Designing an antibody against a Mucorales C2 domain-containing protein

How does an antibody grip a surface where oily side chains lie among charged ones? Covering the oily groups releases ordered water, but covering a charge is costly unless a partner replaces the water it loses. That was the problem posed by the strands and loops of our target, a C2 domain-containing protein from Mucorales fungi.

The target sequence: MQSSSLLGELVVVALKATTREQDPFCVFRVNEIMKRTKTDYGGGSYPIWDDQVNIPIRHGPYQMRVQVFNKDMSPNHLMGEAVIDLSKVMREKEHDGYFPLMCRGQPSGEIYLELTFYLAVREQWKRI

The starting antibody Fv: VH: QVQLLESGAVLARPGTSVKISCKASGFKHALLIMHWVKQRPGQGLEWIGGNFPEYGRTMYDPKFQGRVTITADTSTSTVFMELSSLRSEDTAVYYCARGRAQTLAYWGQGTLVTVSS VL: DIQMTQSPSSLSASVGDRVTITCKASQDIDNRLSWYQQKPEKAPKSLIYYASYLEDGVPSRFSGSGSGTDYTLTISSLQPEDFATYYCLQNSLNRSTFGGGTKVEIK

The two are predicted to dock like this:
């Protein structure tokens, strides 16, 4: 019997972006999973993270919300967002490129991501 | 296909400067984030600094701040490290490395710098 | 500033042994830790990134584990080509710190 419904793992490398604020970080959401990059303190309009998050994929819908925030005392300020369809990376295993960011319906920059999808290794689990 | 090729070994006197190079080829973003790492003979690895030429950003370990200058020439995909006021403890192999996803994924062959009277 | 304490500084082992090497960070680094292998007179080679993910071409006998401040590299069955010095690295956006290294020698 399968012990898990894991389909695979999405690896997101958030390299850089264009944005408007001083201390940006990224948040990635797929279903109930939320992961973030480190904050690029002093990154300004051209943040560099070169940071990775790993997100287990168990079920659809296969979409990822990307949000770039400026770190603030409270609350963090949303600077741009996108919804990325994961069907391409899940099919082709890789999807690298610039993704446009929108804030309140207006273009607000772009983010460069390298997406990689690793299929779960399917094994027969031995009963104890 | 990807390669980081460093300049040749250097013999220098104390109090002088040395500038070594690292040419990147075969990378999609050839000079995205480039690092320099020091290793004295028989010793461990020591991070010197990093450079992101596209945005003109450079970061240094405090131990090297003021003596090290990291620069880049994006037209030739080459990163440089200049170390000034050389001392005997600067005798080391200097590696360039290219970052990927919080790792130093690709390494140059190393440049031996020897500082002797 | 983040300190990395790597242990042991050296060890002797036989082919087939299970070897473990640890790195402890002075603060939570949230799996931003990588492992490197270096043989004499060679550049380091990346083995493991993001605490537990093997680089392409790295044998499956290598594994990484840990979280927070405590991280481990394991070689499940030591092979002759694994005698080398191993380093961990924490990577932050502004600074990186290597552990002191672990020399693995043949017994």
């Amino acid at each position: 019997m399968q012990s898990s419904s894991l389909l695979g793992e999405l690896v997101v490398v958030a390299l850089k972006a264009t944005t408007r604020e001083q201390d940006p970080f990224c948040v990635f959401r797929v279903n109930e999973i939320m992961k973030r990059t480190k904050t690029d303190y002093g990154g300004g309009s051209y943040p560099i993270w070169d940071d990775q998050v790993n997100i287990p994929i168990r079920h659809g819908p296969y979409q990822m919300r990307v949000q770039v925030f400026n770190k603030d005392m409270s609350p963090n300020h949303l600077m741009g967002e996108a919804v990325i369809d994961l069907s391409k990376v899940m099919r082709e295993k890789e999807h690298d490129g610039y993704f446009p960011l929108m804030c309140r319906g207006q273009p607000s920059g772009e983010i460069y991501l390298e997406l990689t999808f690793y299929l779960a290794v399917r094994e027969q689990w031995k009963r104890i | 296909q990807v390669q980081l090729l460093e300049s040749g070994a250097v013999l220098a006197r104390p109090g002088t400067s040395v500038k070594i190079s690292c040419k990147a080829s075969g990378f999609k973003h050839a000079l995205l984030i480039m690092h320099w790492v020091k290793q004295r003979p028989g010793q461990g690895l020591e991070w010197i600094g990093g450079n992101f030429p596209e945005y003109g950003r450079t970061m240094y370990d405090p131990k090297f701040q003021g003596r090290v200058t990291i620069t880049a020439d994006t037209s030739t995909s080459t990163v440089f490290m200049e170390l000034s006021s050389l001392r005997s403890e600067d005798t080391a192999v200097y590696y360039c490395a290219r970052g990927r996803a919080q790792t130093l994924a690709y390494w140059g062959q190393g440049t031996l710098v020897t500082v002797s009277s | 500033d983040i300190q990395m304490t790597q242990s042991p500084s050296s060890l002797s082992a036989s082919v087939g042994d299970r070897v473990t090497i640890t790195c402890k960070a002075s603060q939570d680094i949230d799996n931003r830790l990588s492992w490197y292998q270096q043989k004499p007179e060679k550049a380091p080679k990346s083995l493991i990134y993001y605490a537990s993910y093997l680089e392409d071409g790295v044998p499956s006998r290598f594994s990484g584990s840990g979280s927070g401040t405590d991280y481990t590299l394991t070689i499940s069955s030591l092979q002759p080509e694994d005698f080398a010095t191993y380093y961990c690295l924490q990577n932050s956006l502004n600074r990186s710190t290597f552990g002191g290294g672990t020399k693995v020698e043949i017994k």

Binder residues carry the label VH or VL, and numbering is sequential along each chain. Every structure here was predicted, and every effect on binding was computed from those models, not measured. In each round, a script mutated the best design so far, which we will call the template.

1. Engineered into the starting template, the VH E54R mutation loosened predicted binding. This CDR-H2 glutamate had formed a salt bridge with target K16, and with arginine the complex could not be modelled reliably. Setting one positive charge against another was the likely cause, and the glutamate stayed.

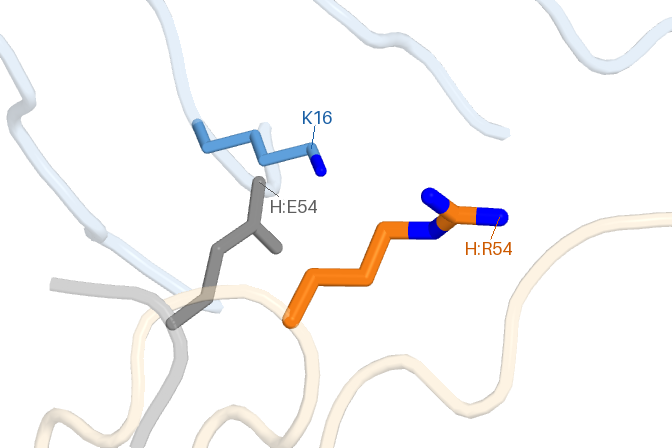
VH E54R beside target K16, with the old side chain in gray, the new one in orange and the target in blue. These views use one predicted model apiece and draw its polar contacts as dashes; the discussion ignores those that don't recur across predictions.

2. In this round, VH R57G rendered the modelled binder less sticky toward the target. The arginine, also in CDR-H2, had paired with target D40 and rested against I48. Glycine offered neither charge nor reach, which may explain why no dependable binding arrangement emerged. The template was unchanged.

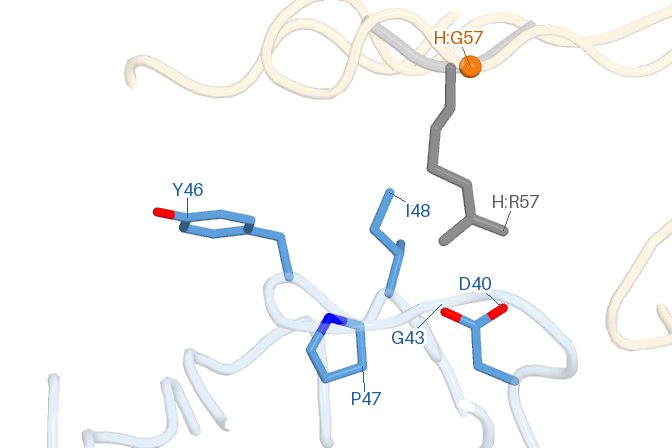
VH R57G, laid onto the earlier design's pose, near target D40, Y46 and I48.

3. Next came the variant combining VH I33Y, VH Y55V and VL R32Y. Computed verdict: an impaired binder. VH I33 had touched target I48 and D50, VH Y55 had lain against K16, Y46 and I48, and VL R32 had formed a salt bridge with D51. The variant's placement was uncertain, no single mutation could be blamed, and all three were dropped.

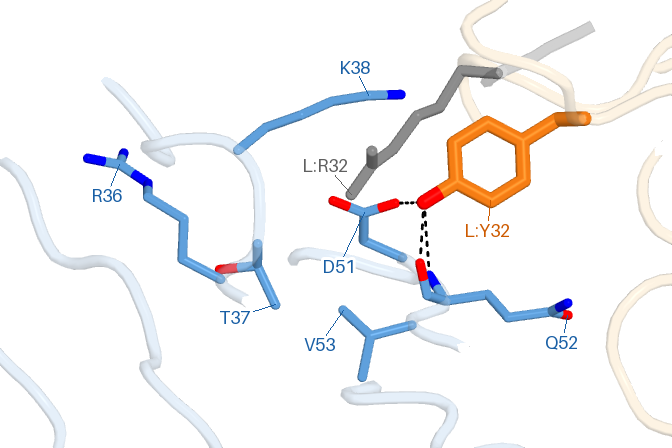
VL R32Y near target R36, D51 and Q52.

4. Introduced into CDR-L2, the VL Y50E mutation weakened predicted binding. The tyrosine had covered target Q52 and N54, whose flat amide groups can lie against a ring. Glutamate gave no convincing complex, perhaps because it swapped that broad surface for a charge that prefers water, and it was discarded.

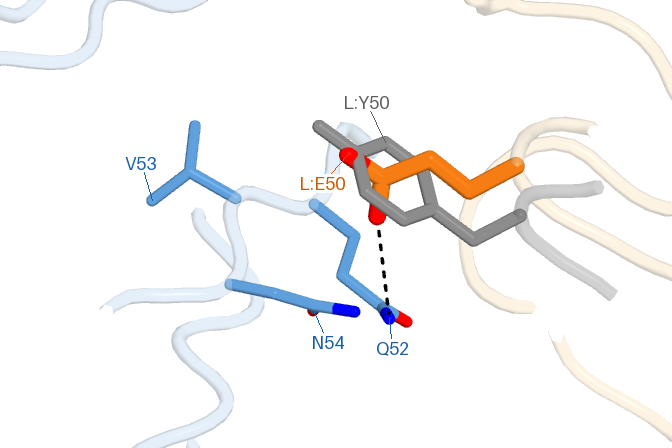
VL Y50E beside target Q52, V53 and N54.

5. In CDR-H3, VH A101L made the modelled binder stickier. Alanine had touched target V13 and Q52 while its backbone hydrogen-bonded to D50. With leucine, the antibody shifted and that backbone bond went to target E114. Elsewhere, VH H29 gained contact with target Y98, VH L32 met target Y112, and VH R100 formed a salt bridge with target E94. The benefit seemed to come from this reseating more than from any packing by leucine itself. The variant became the template.

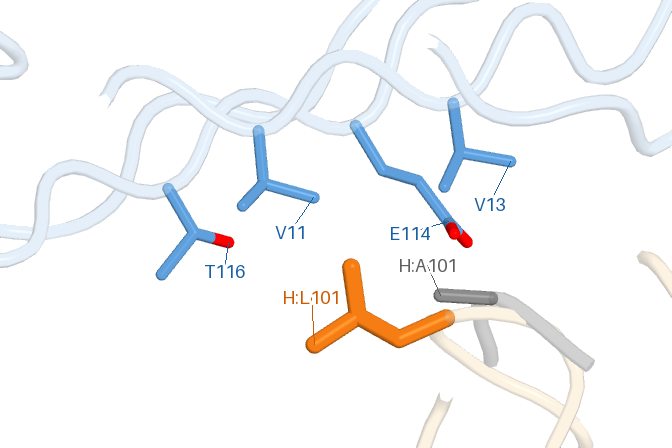
VH A101L, with the old binder laid onto the new pose, near target V11, V13, E114 and T116.

6. For VH Y55V on its own, the computed verdict was a severely impaired binder. Besides lying against target K16, Y46 and I48, this CDR-H2 tyrosine had hydrogen-bonded to the backbone of A17. Valine, short and without a hydroxyl, presumably could not fill that role. No trustworthy complex was found, and tyrosine remained.

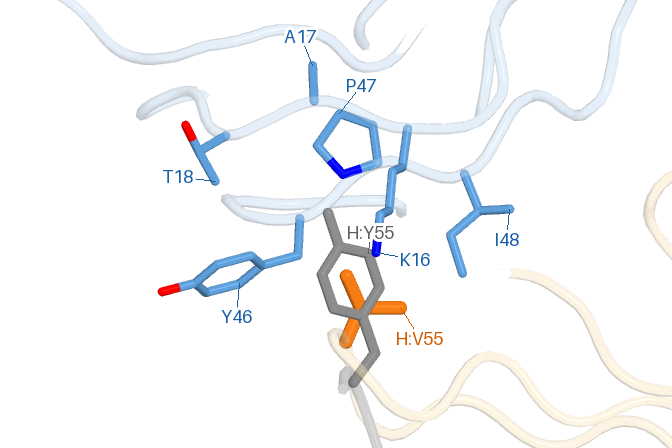
VH Y55V among target K16, A17, Y46 and I48.

7. Built into the template, the VH E54M mutation greatly loosened predicted binding. By now the glutamate both paired with target K16 and hydrogen-bonded to Y98. Methionine left the docking unresolved, suggesting that similar length was no substitute for a carboxylate. It was not kept.

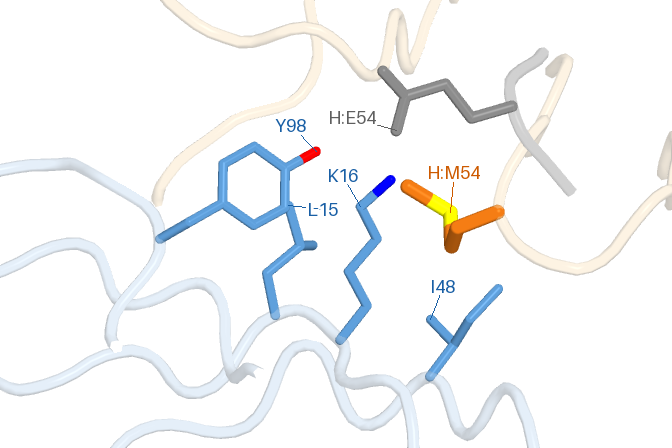
VH E54M, laid onto the earlier design's pose, near target L15, K16, I48 and Y98.

8. With VH Y55G, the modelled binder became less sticky. Glycine held none of the tyrosine's contacts, and a new contact between VH Q102 and target D51 apparently did not compensate, so the template stood. The contacts did not explain why glycine cost less than valine had.

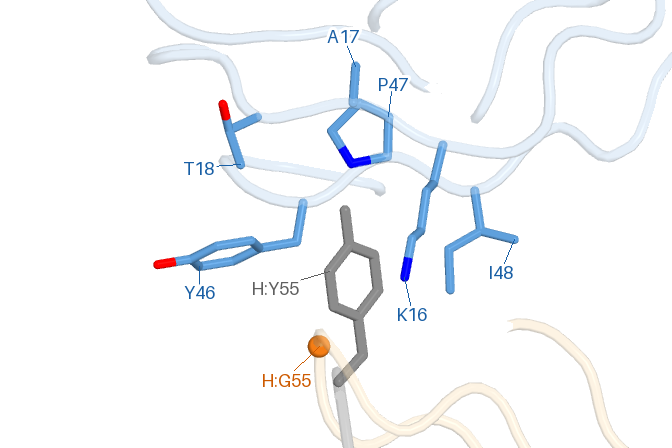
VH Y55G with target K16, A17, Y46 and I48.

9. Then came the VH E54D variant. Computed verdict: an improved binder. Aspartate kept both the salt bridge to target K16 and the hydrogen bond to Y98. New hydrogen bonds joined VH R100 to the backbone of target L115, and the backbone of VL L54 to target Y118. Taken with arginine and methionine, this suggested that the position needed an acid, with the shorter one perhaps allowing a closer fit. Aspartate was carried forward.

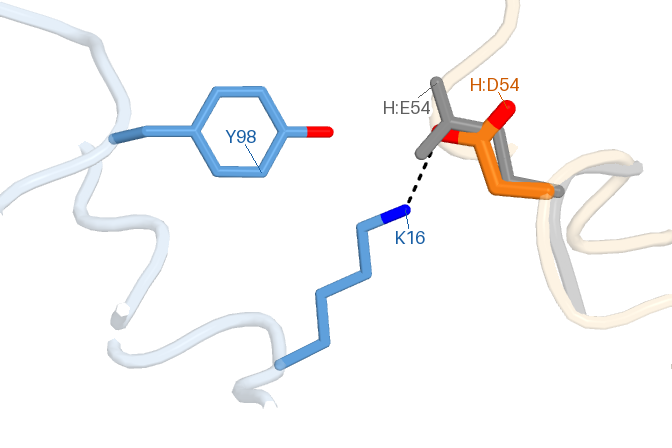
VH E54D beside target K16 and Y98.

10. Engineered in together, VH H29Y, VH L101N and VL R32Y sharply weakened predicted binding. VH H29, in CDR-H1, had nestled against target Y98 and Y112, and the VH L101 backbone had bonded to E114, while VL R32 only grazed D51. With no reliable structure, the damage could not be apportioned, and the set was rejected.

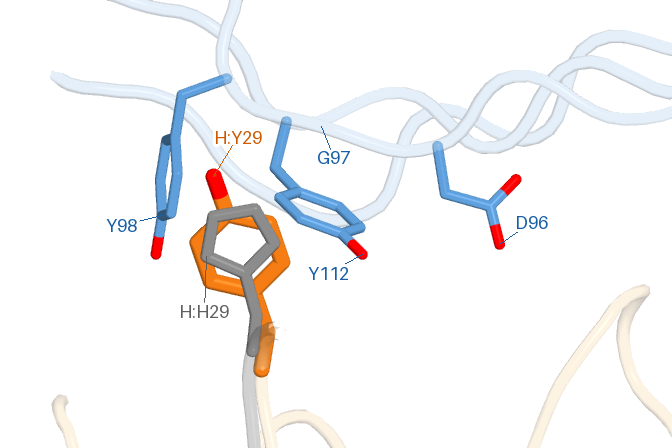
VH H29Y near target D96, G97, Y98 and Y112.

11. In CDR-L2, VL E55L rendered the modelled binder stickier. Neither residue made lasting contact with the target. VH Q102 gained packing against target D50, while VH R100 lost its bond to the L115 backbone. These exchanges offered no clear explanation, but the leucine joined the template.

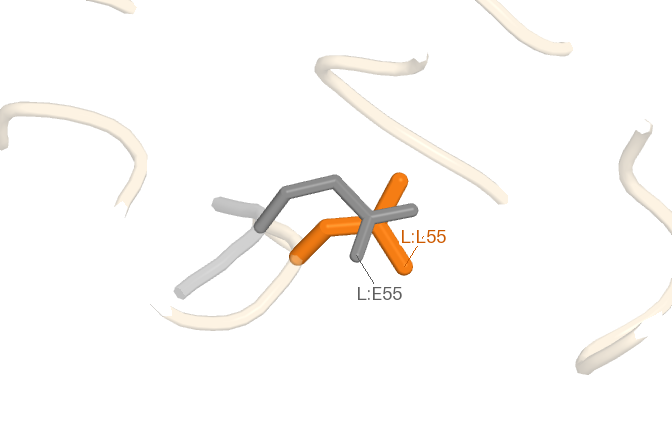
VL E55L, with no target residue close enough to be drawn.

12. For the variant carrying VH R100L, VH L101T and VL D56N, the computed verdict was a badly impaired binder. VH R100 had formed salt bridges with target E94 and D96, and VH L101 had supplied its backbone bond to E114. VL D56 had paired with target K93, although it also sat near the like charge of E94. Removing both charged partners plausibly explained the lack of a credible complex, but no mutation was tested alone. None was retained.

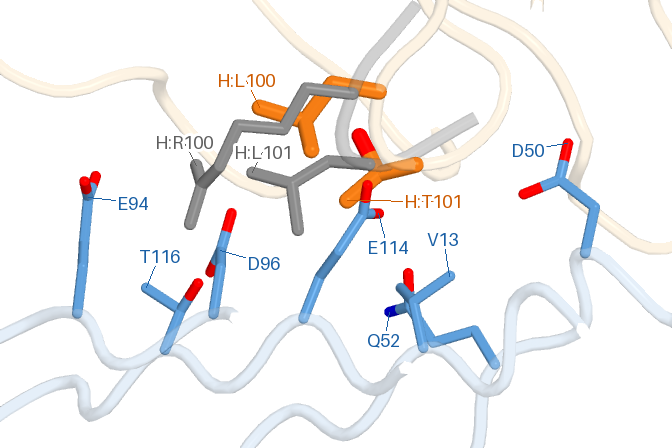
VH R100L and VH L101T, laid onto the earlier design's pose, near target V13, E94, D96 and E114.

13. Placed in CDR-H3, the VH G99I mutation greatly loosened predicted binding. Glycine had only brushed target E114, and the isoleucine variant could not be positioned with confidence. A branched, oily side chain may have distorted the loop or sat poorly near the target's acids. The template stayed as it was.

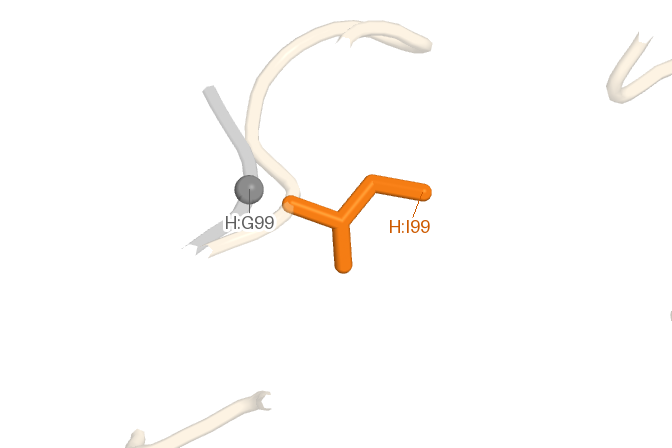
VH G99I, laid onto the earlier design's pose, with no target residue close enough to be drawn.

14. Together, VH G99N, VL S92D and VL L93I made the modelled binder stickier. VH N99 gained a hydrogen bond to target D50, and VH Q102 traded its bond to the D50 backbone for one to target Q52. In CDR-L3, VL I93 touched target W49 as well as I48, whereas VL position 92 made no steady contact before or after. Either the polar bond or the wider packing could have helped, and all three mutations entered the template.

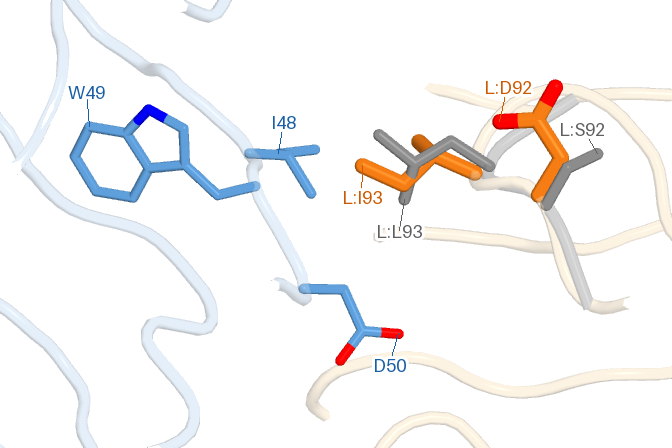
VL L93I and VL S92D near target I48, W49 and D50.

15. Next was the variant with VH Y55I, VH N99R and VH Q102T. Computed verdict: an equivalent binder. Of the tyrosine's partners, VH I55 retained only target I48. However, VH R99 reached target L15 and formed salt bridges with D50 and E114, while VH T102 lay against V13 and D50. Elsewhere, packing was gained on target L15 and lost on I48 and W49. The new salt bridges may have offset the missing tyrosine, and arginine's fit suggested that size alone had not been the trouble in round 13. With no net gain, the template was kept.

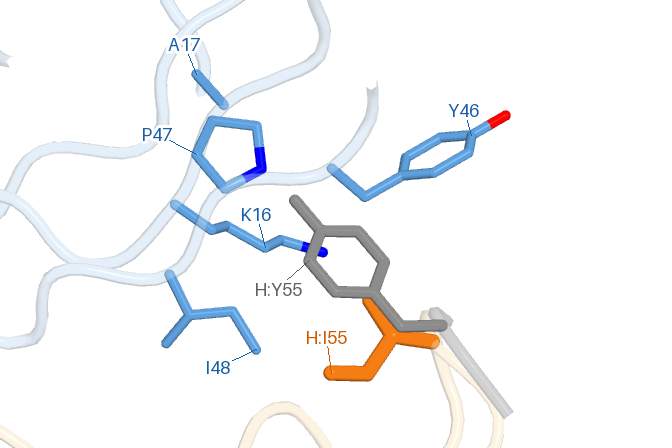
VH Y55I among target K16, A17, Y46, P47 and I48.

16. Engineered into CDR-L2, the VL Y53R mutation loosened predicted binding by a wide margin. Tyrosine had hydrogen-bonded to target E9 and N54 and packed against both, along with V11 and Y118. Arginine formed a salt bridge with E9 and still touched V11, but lost N54 and Y118, while VH Q102 and VL Y49 lost contacts with target Q52. A charge pair apparently could not replace a well-seated ring, so tyrosine stayed.

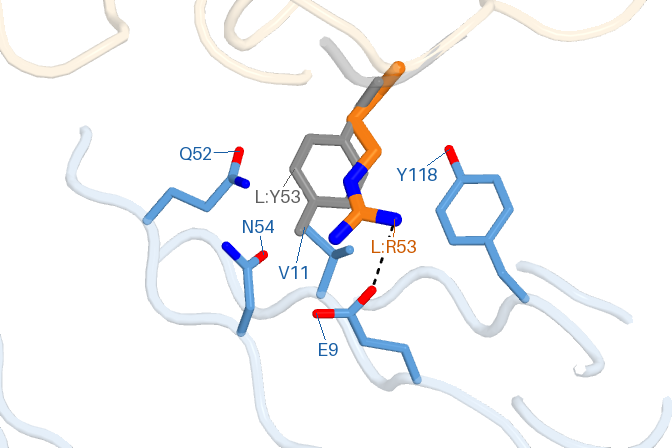
VL Y53R near target E9, V11, Q52, N54 and Y118.

The best design overall was the template from round 14, predicted to bind far better than the start, with a confidently modelled interface. It carried VH E54D, G99N and A101L, together with VL E55L, S92D and L93I.

Its sequence: VH: QVQLLESGAVLARPGTSVKISCKASGFKHALLIMHWVKQRPGQGLEWIGGNFPDYGRTMYDPKFQGRVTITADTSTSTVFMELSSLRSEDTAVYYCARNRLQTLAYWGQGTLVTVSS VL: DIQMTQSPSSLSASVGDRVTITCKASQDIDNRLSWYQQKPEKAPKSLIYYASYLLDGVPSRFSGSGSGTDYTLTISSLQPEDFATYYCLQNDINRSTFGGGTKVEIK

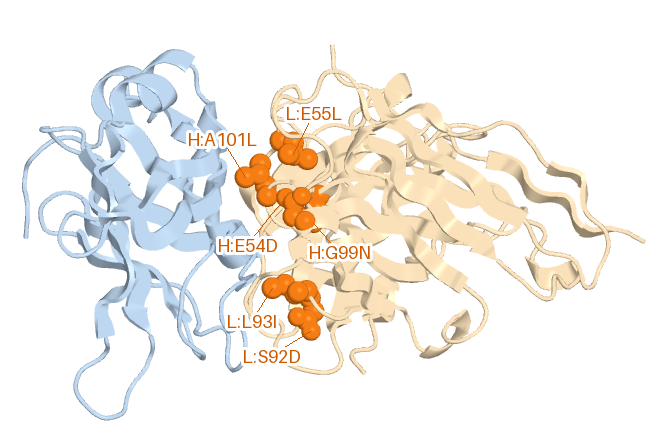
The whole final complex, with the target in pale blue, the binder in pale orange and the side chains that differ from the start as orange spheres.

So what did this target want from a binder? The predictions favored tyrosines that both packed and hydrogen-bonded, at VH 55 against target K16, Y46 and I48 and at VL 53 against target E9, V11, N54 and Y118, with another tyrosine at VL 50 covering target Q52. They favored an acid at VH 54, preferably aspartate, facing target K16 and Y98. Leucine at VH 101 was preferred to alanine, apparently for how it seated the antibody, and arginine at VH 57 was preferred to glycine.

On the weaker evidence of combined mutations, the predictions also favored arginine at VH 100 for target E94 and D96, aspartate at VL 56 for target K93, a hydrogen-bond donor at VH 99 for target D50, and isoleucine at VL 93 for target I48 and W49. They argued against reversing or removing a paired charge, putting a branched, oily residue at VH 99, and giving up an interface tyrosine, even when its replacement offered a salt bridge.